The binder covers a broad, mostly helical face of the target, where aromatic and aliphatic side chains are interspersed with charged ones. The target is the abortive phage resistance protein AbiP from Erythrobacteraceae, and the sequence shown may be only one domain of it. The binder is a minibinder of 93 residues. Every structure and binding outcome given here comes from a structure prediction model, not from measurement.

Target sequence: MVYFLRHRGAAGMMRSWEKTYEKYQNDLGHYFRFLYHLVRYVDRSATDEKHFYIQILRATLSESELILIAVNCCYGEGRDKFKKLVEDHALLHNLSEKAQREFDLGKMMGSGAFGA

Starting design: MDFLEKYIKKILKNHKAAKKAVEESGEDDKLKKAQRFILMFIINMVKDGDLSDKQLKRLQKILEAFEKAGINTDDEDIKELRKAVEKELKKRQ

Here is the predicted structure of the unmutated complex.
Amino acid sequence: MVYFLRHRGAAGMMRSWEKTYEKYQNDLGHYFRFLYHLVRYVDRSATDEKHFYIQILRATLSESELILIAVNCCYGEGRDKFKKLVEDHALLHNLSEKAQREFDLGKMMGSGAFGA
Amino acid sequence: MDFLEKYIKKILKNHKAAKKAVEESGEDDKLKKAQRFILMFIINMVKDGDLSDKQLKRLQKILEAFEKAGINTDDEDIKELRKAVEKELKKRQ
């Protein structure tokens, strides 16, 4: 007997995400685009100011917000542009290793996102 | 994924409140708007009790480190943030 069905990772996660996003599309889209622009504009700052604002923002992101950001960057609209900023600024630094494994993030995100 | 939907309403409420505060400030420069939004968003979360003890302690350590380095020490909103964090941590003791 051969198990062929153990692995439903990225595709299954994308469908579950698409259903959630479709339900809250207007507000979630605004949240992610706004967050992207916040980080993008801060990224243009002088190094000391950039570091300050990124650190205080990162300190206030809850585990749930980190998961939402990560899922959007791996499986959603954040794949194109926001993902690179997340990686460049280690925005997922405080995300637990358990959550990283649960959502299969290590294969979908550069290690820089987690502060490597 | 249903677990994540629970937090969407909270995030959206905090986002809307902070956006309104920045719009009322009258700031036109996009970088300064982003910086001010981040500060107002965090100040409101601290005052509303929305941050965990762990988040507050991380935030306090960051603010103390940058104050010691002389970075952004003159900003009125950053001073307000420091005071709000200190007050909230004392309330939880």

In the starting design, helix 1 of the binder lies along the target's Tyr24, Leu28 and Tyr31, mainly through Ile8 and Ile11. Helix 2 places Phe37 and Ile38 against the target's Leu38, Tyr53 and Ile56. Helix 3 brings Leu63 and Phe66 to the target's Phe52. Each variant below is built on the best design so far and compared with it.

## I38V + M45R + N72F

The I38V + M45R + N72F variant is predicted to bind the target better than the starting design, and all three mutations are carried forward. In helix 2, Val38 keeps the contacts of Ile38 with the target's Leu38, Tyr53 and Ile56. Met45 has only a marginal contact with the target's Thr60, whereas Arg45 forms a salt bridge with the target's Glu65. In a loop, Phe72 gains firm contact with the target's Glu49 and Phe52, which Asn72 only grazes. The new charge pair and aromatic contact plausibly help, but the variant does not separate them.

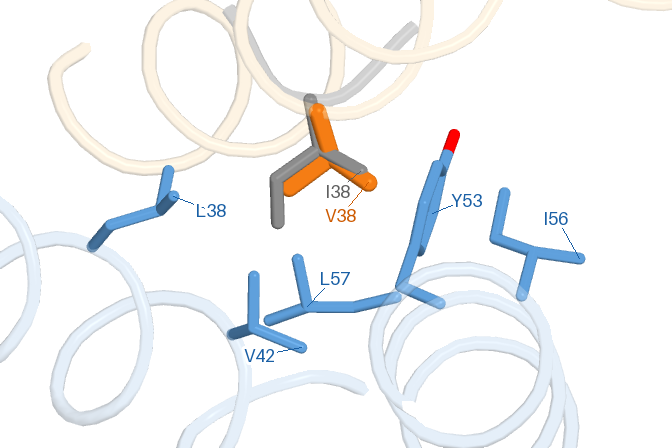
Close-up of I38V, with the old side chain in gray, the new one in orange and target residues, including Leu38, Tyr53 and Ile56, in blue. In every panel, a dashed line is a polar contact in that particular model; only those that persist from model to model count as bonds in the text.

## H15R + L51M + I71K

From what the model says, H15R + L51M + I71K likely enhances binding, and the three mutations join the best design so far. Arg15, in helix 1, keeps the contact of His15 with the target's Phe34 but gives up Tyr31. Met51, in a loop, still rests on the target's Thr60, as Leu51 does. The clearest change is in another loop, where Ile71 merely touches the target's Asp48 and Lys71 forms a salt bridge with it. That pairing of opposite charges may account for part of the gain.

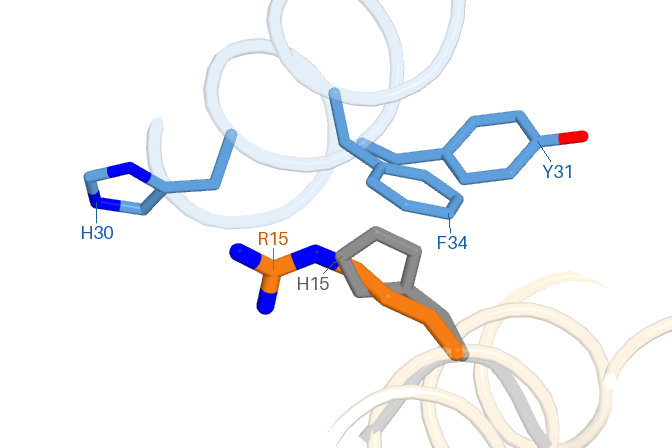
Close-up of H15R near the target's His30, Tyr31 and Phe34.

## E5Q + F72W

Carrying E5Q + F72W, the binder is predicted to be impaired in binding relative to the best design so far, which stays unchanged. In helix 1, Glu5 sits against the target's Tyr24, and Gln5 loses that contact. In the loop, Trp72 keeps the target's Glu49 and Phe52 and adds Asp48. The larger ring therefore brings more contact without a better predicted result. The lost contact at position 5 may contribute, but the two mutations are not tested apart.

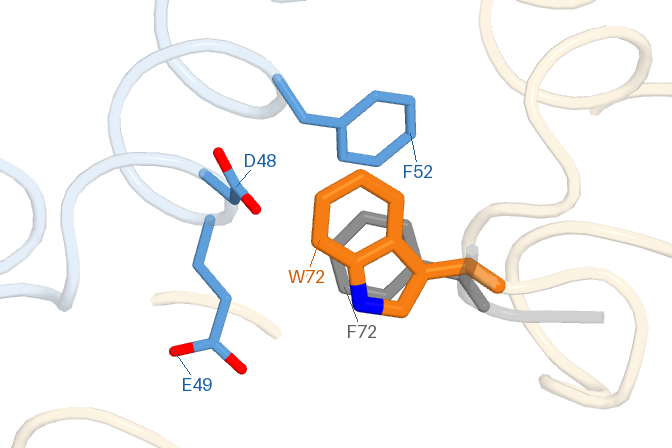
Close-up of F72W near the target's Asp48, Glu49 and Phe52.

## I11F + F66I + I78F

The I11F + F66I + I78F variant is predicted to bind the target much worse, and none of it is kept. In helix 1, Phe11 holds the target's Tyr31 but loses Glu65, both of which Ile11 touches. In helix 3, Ile66 keeps Phe52, trading the target's His51 for Ile56. In helix 4, Ile78 reaches the target's Phe52 and Phe78 does not. Phe is bulkier than Ile, so a poorer fit at position 11 or 78 is plausible, though unproven.

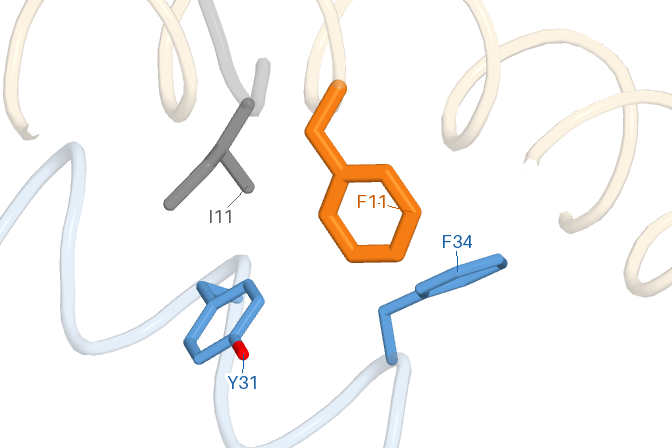
Close-up of I11F near the target's Tyr31 and Phe34, with the old binder laid onto the new pose.

## Y7E + K71I

From what the model says, Y7E + K71I likely diminishes binding, and both mutations are dropped. Glu7, in helix 1, keeps the contact of Tyr7 with the target's Ser64 and adds a hydrogen bond to it. Ile71 still touches the target's Asp48, but the salt bridge made by Lys71 is gone. Losing that charge pair is a reasonable explanation, although Y7E may also play a part.

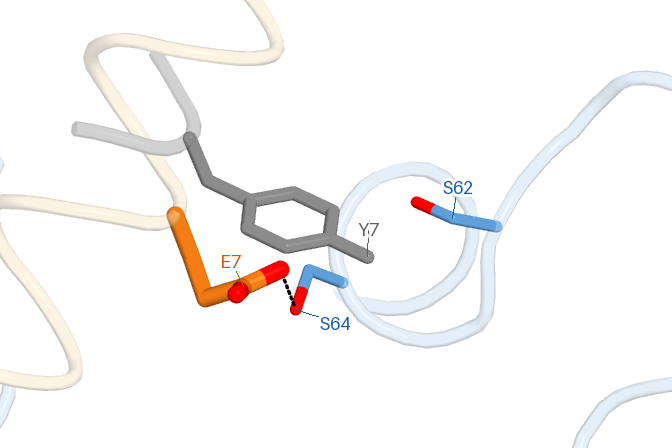
Close-up of Y7E near the target's Ser62 and Ser64.

## Q35M

Carrying Q35M, the binder is predicted to be greatly impaired in binding relative to the best design so far, which remains in place. Gln35, in helix 2, hydrogen-bonds to the target's Ser45 and lies against Tyr53. Met35 keeps Tyr53 and adds the target's Val42 and Thr47, but the hydrogen bond disappears. As this is a single mutation, the predicted loss belongs to position 35. A likely reason is that Met cannot replace the polar link that Gln provides.

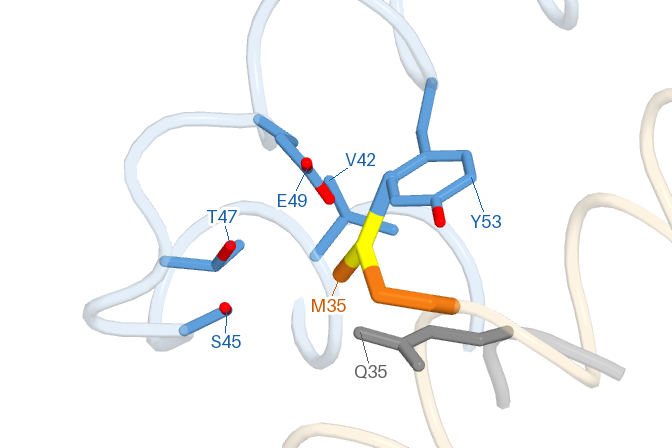
Close-up of Q35M near the target's Val42, Ser45, Thr47, Glu49 and Tyr53.

## L31E + F37E

The L31E + F37E variant is predicted to bind the target better, and both mutations are carried forward. Both positions lie in helix 2. Leu31 touches the target's Ser45, while Glu31 turns to the target's Arg44 and forms a salt bridge. Phe37 packs against the target's Phe34 and Leu38. Glu37 gives up Phe34, keeps Leu38 and hydrogen-bonds to the target's His37. Two hydrophobic side chains thus give way to acidic ones with polar partners, which may help, but their shares cannot be told apart.

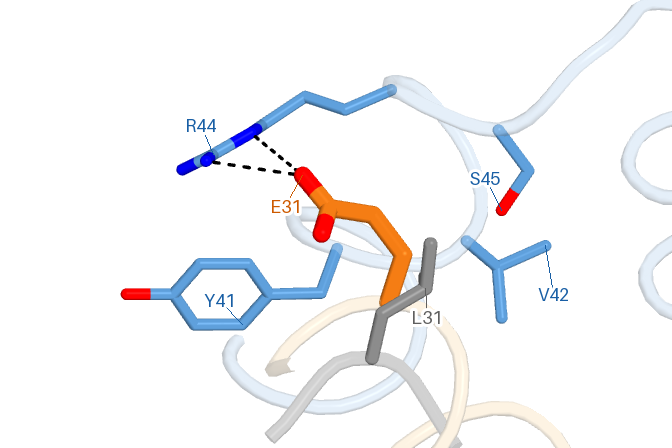
Close-up of L31E near the target's Tyr41, Val42, Arg44 and Ser45.

## R15K + K32T + R58Y

From what the model says, R15K + K32T + R58Y likely diminishes binding by a wide margin, and the best design so far stands. In helix 1, Lys15 loses the contact of Arg15 with the target's Phe34. In helix 2, Thr32 cannot form the salt bridge that links Lys32 to the target's Glu49. In helix 3, Tyr58 leaves the target's Asn94 for Ala59. The salt bridge between Glu31 and the target's Arg44 also vanishes. Losing two charge pairs may explain much of the drop, but no single mutation can be blamed.

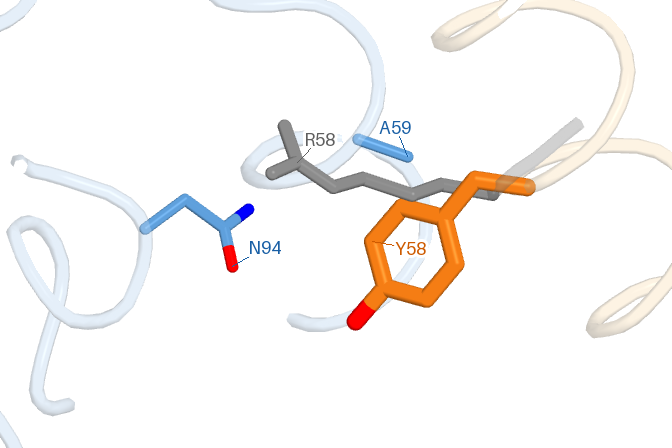
Close-up of R58Y near the target's Ala59 and Asn94.

## E5L + I8L

Carrying E5L + I8L, the binder is predicted to be essentially unchanged in binding relative to the best design so far, and neither mutation is adopted. Both residues are in helix 1. Leu5 still lies on the target's Tyr24 but lacks the hydrogen bond of Glu5. Leu8 keeps the target's Leu28 and loses Tyr24, both of which Ile8 touches. Met1 newly contacts Tyr24, which may offset these small losses.

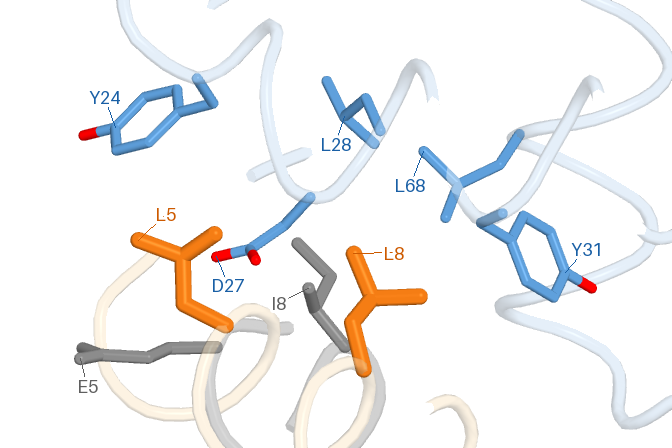
Close-up of E5L and I8L near the target's Tyr24, Asp27, Leu28, Tyr31 and Leu68.

## I11D + F41L

The I11D + F41L variant is predicted to bind the target about as well, and the best design so far is kept. Asp11, in helix 1, loses the contacts of Ile11 with the target's Tyr31 and Glu65. Leu41, in helix 2, barely reaches the target's Phe34, which Phe41 touches firmly. Elsewhere, the side chain of Arg45 gains a hydrogen bond to the backbone of the target's Thr60. That may compensate in part, but the contacts do not fully explain such tolerance.

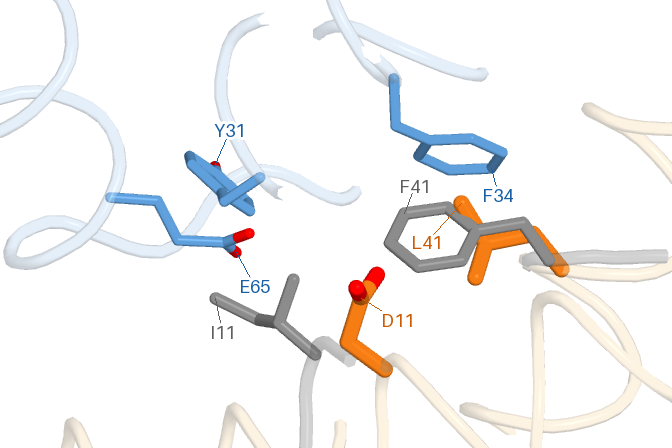
Close-up of I11D and F41L near the target's Tyr31, Phe34 and Glu65.

## K30P + Q35M

From what the model says, K30P + Q35M likely diminishes binding, and neither mutation is retained. Both are in helix 2. Pro30 loses the contact of Lys30 with the target's Tyr41. Met35 gains the target's Leu38 and Tyr41 and keeps Tyr53, but loses Glu49 and the hydrogen bond to Ser45. Glu31 also lets go of the target's Arg44. The missing polar link at position 35 is a likely contributor, in line with Q35M alone; the share of K30P is unknown.

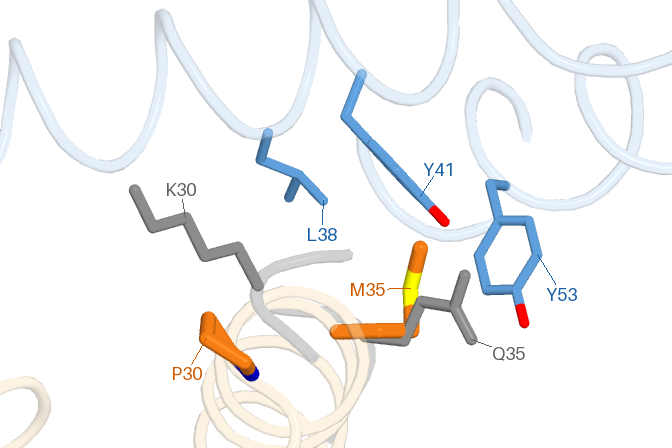
Close-up of K30P and Q35M near the target's Leu38, Tyr41 and Tyr53, with the old binder laid onto the new pose.

## K30R + F66L

Carrying K30R + F66L, the binder is predicted to be greatly impaired in binding relative to the best design so far, which is unchanged. Arg30, in helix 2, loses the target's Tyr41 even though it keeps the positive charge of Lys30. Leu66, in helix 3, holds the target's Phe52 but not His51. Nearby, Glu31 loses its salt bridge with the target's Arg44. These losses fit the direction of the result but do not clearly explain its size.

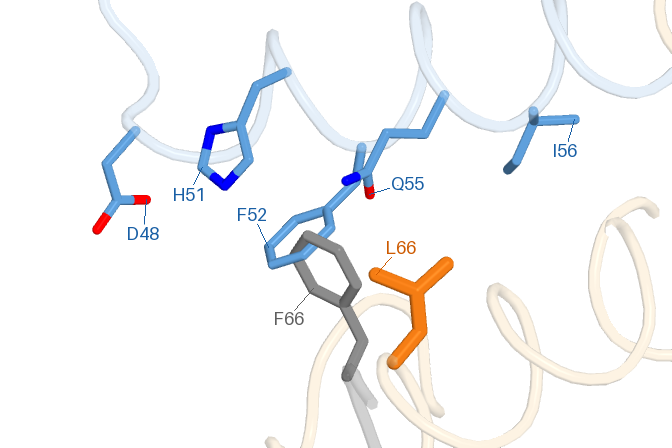
Close-up of F66L near the target's Asp48, His51, Phe52, Gln55 and Ile56.

## R58K + F72D

The R58K + F72D variant is predicted to bind the target much worse, and it is set aside. Lys58, in helix 3, stays with the target's Asn94 through a hydrogen bond and also touches Ala59. Phe72 lies against the target's Asp48, Glu49 and Phe52, and Asp72 loses all three. A negative side chain is poorly suited to a spot beside two acidic residues, so F72D is the likelier culprit, though R58K is not cleared.

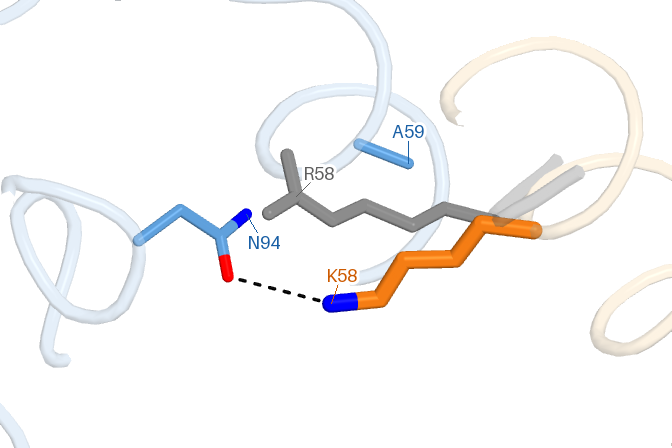
Close-up of R58K near the target's Ala59 and Asn94.

## V38I

From what the model says, V38I likely enhances binding, and Ile38 is carried forward. This single mutation in helix 2 restores the residue of the starting design. Val38 touches the target's Leu38, Tyr53 and Ile56; Ile38 keeps all three and adds Leu57. The larger aliphatic side chain probably fills this hydrophobic patch better. It also suggests that I38V is not what helped when it arrived together with M45R and N72F.

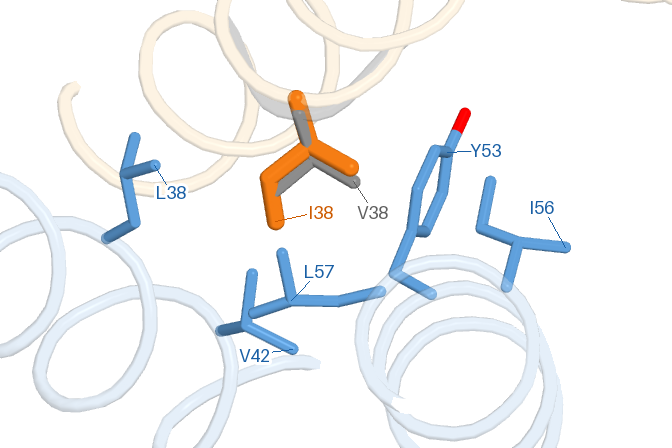
Close-up of V38I near the target's Leu38, Val42, Tyr53, Ile56 and Leu57.

## F66S

Carrying F66S, the binder is predicted to be essentially unchanged in binding relative to the best design so far, and Phe66 is kept. In helix 3, Ser66 still touches the target's Phe52, as Phe66 does, despite being much smaller and polar. Glu5 loses its hydrogen bond to the target's Tyr24, while Arg58 gains contact with Ala59. A large aromatic side chain therefore seems unnecessary at position 66.

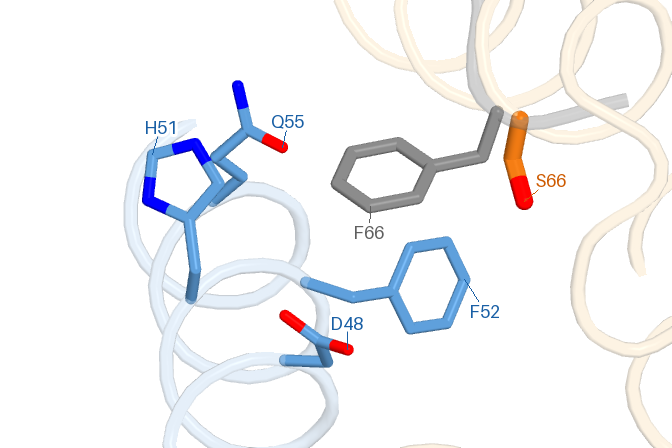
Close-up of F66S near the target's Asp48, His51, Phe52 and Gln55.

## K19M + F41V + R45T

The K19M + F41V + R45T variant is predicted to bind the target much worse, and all three mutations are rejected. Met19, in helix 1, keeps the contact of Lys19 with the target's Phe34. In helix 2, Val41 loses Phe34, and Thr45 cannot make the salt bridge of Arg45 with the target's Glu65. Arg15 pairs with Glu65 instead, so the loss at position 45 is at best a partial explanation.

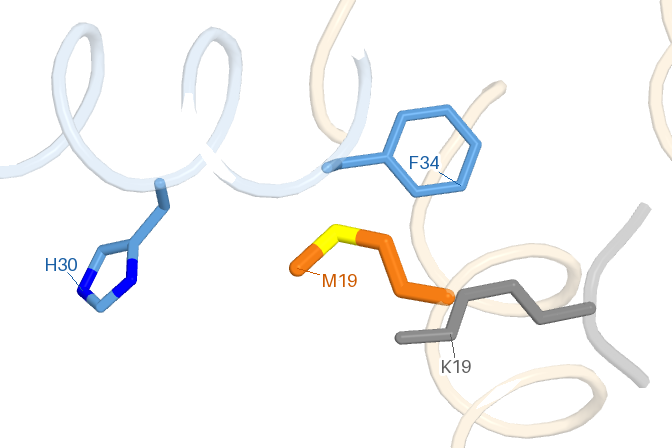
Close-up of K19M near the target's His30 and Phe34, with the old binder laid onto the new pose.

## I11V + E31L + I42A

From what the model says, I11V + E31L + I42A likely has no real effect on binding, and the best design so far is retained. Val11, in helix 1, keeps the target's Tyr31 and Glu65 and adds Ser64 and Leu68. In helix 2, Leu31 returns to the target's Ser45, giving up the salt bridge of Glu31 with Arg44. Ala42 keeps Thr60 but loses Ile56. The added contacts of Val11 may balance these losses, so the value of the Arg44 salt bridge remains uncertain.

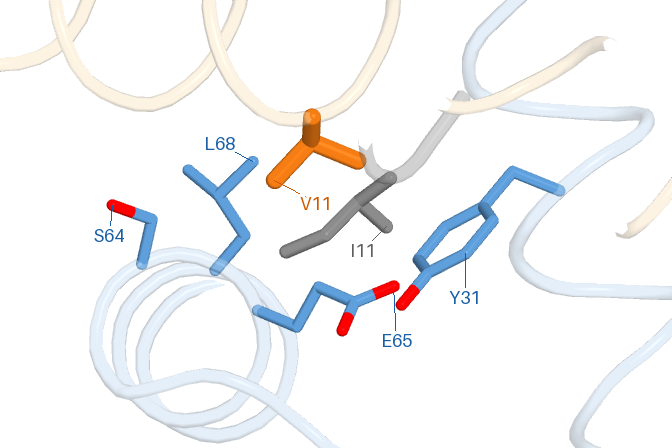
Close-up of I11V near the target's Tyr31, Ser64, Glu65 and Leu68, with the old binder laid onto the new pose.

## Q35W + E37I + F72Y

Carrying Q35W + E37I + F72Y, the binder is predicted to be greatly impaired in binding relative to the best design so far, which stays as it is. In helix 2, Trp35 keeps the target's Tyr53 but loses the hydrogen bonds of Gln35 to Ser45 and Glu49. Ile37 keeps Leu38 and adds Phe34. In the loop, Tyr72 hydrogen-bonds to the target's Glu49 and adds Tyr53, but loses Asp48. The lost polar links at position 35 are a plausible cause, though not an isolated one.

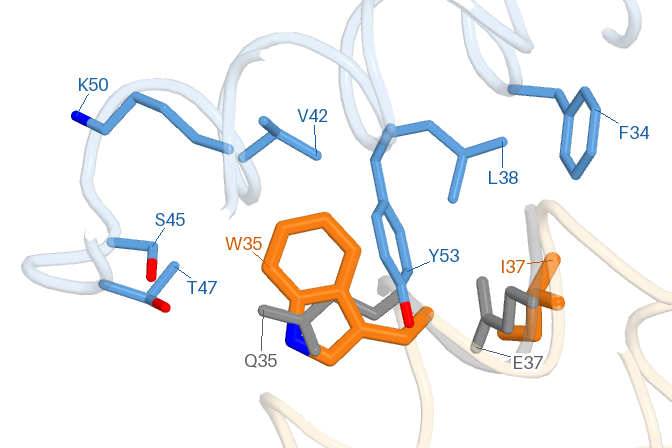
Close-up of Q35W and E37I near the target's Phe34, Leu38, Ser45 and Tyr53.

## M1L + F66I

The M1L + F66I variant is predicted to bind the target worse, and neither mutation is kept. Leu1, in the loop before helix 1, touches the target's Ser16 just as Met1 does, and Ile66 stays on Phe52. The visible losses are elsewhere: Ile38 gives up the target's Ile56 and Leu57, and Gln35 loses its hydrogen bond to Glu49. The contacts at the mutated positions themselves do not explain the result.

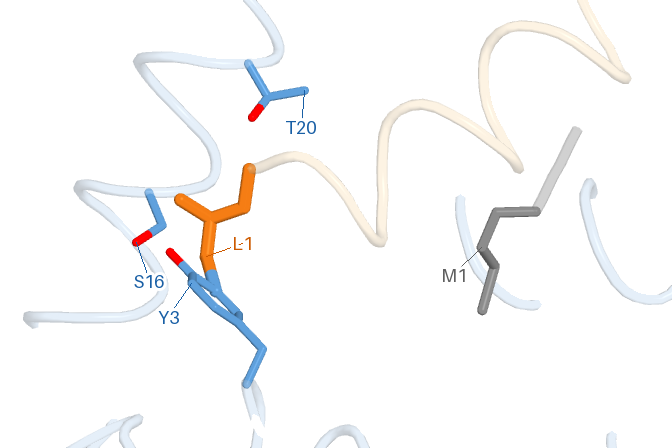
Close-up of M1L near the target's Tyr3, Ser16 and Thr20, with the old binder laid onto the new pose.

## What this target wants from a binder

The best design overall is the one reached with V38I. It differs from the starting design by H15R, L31E, F37E, M45R, L51M, I71K and N72F, has a confidently predicted interface, and is predicted to bind much better than the starting design.

Final design: MDFLEKYIKKILKNRKAAKKAVEESGEDDKEKKAQREILMFIINRVKDGDMSDKQLKRLQKILEAFEKAGKFTDDEDIKELRKAVEKELKKRQ

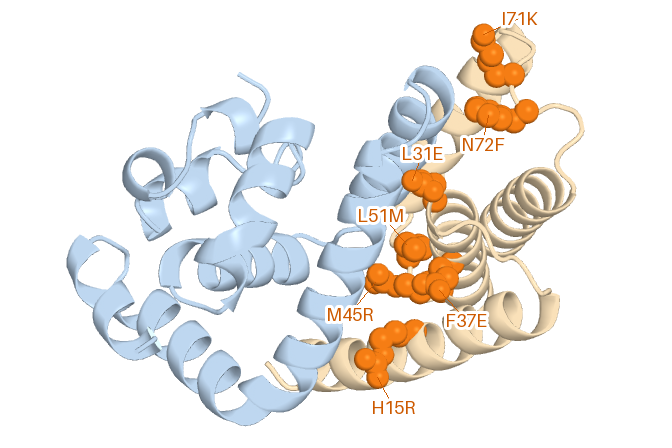
The whole final complex, with the target in pale blue, the binder in pale orange and the side chains that differ from the starting design as orange spheres.

The firmest lessons come from single mutations in helix 2. At position 38, the predictions favor Ile over Val against the target's Leu38, Tyr53, Ile56 and Leu57. At position 35, they favor Gln, which can hydrogen-bond to the target's Ser45 and Glu49. Met is predicted to be much worse there, and Trp does poorly in company.

Around this core, the predictions favor charges that oppose those of the target: Arg45 toward Glu65, Lys71 toward Asp48 and probably Lys32 toward Glu49. These mutations were always tested in groups, so their separate values are open. Glu31 toward Arg44 is less certain still, since a variant with Leu31 is predicted to do about as well. Phe72 suits the spot beside the target's Phe52; Trp, Tyr and Asp all appear in weaker variants, and an acidic residue near Asp48 and Glu49 looks especially unwise.

Other positions seem more forgiving. Position 66 accepts Ser, and variants with Val or Asp at position 11, or Leu at positions 5 and 8, are predicted to hold their own. Overall, the predictions favor keeping the polar links of Gln35 and the fit of Ile38, and advise against trading either for extra hydrophobic bulk or a smaller side chain.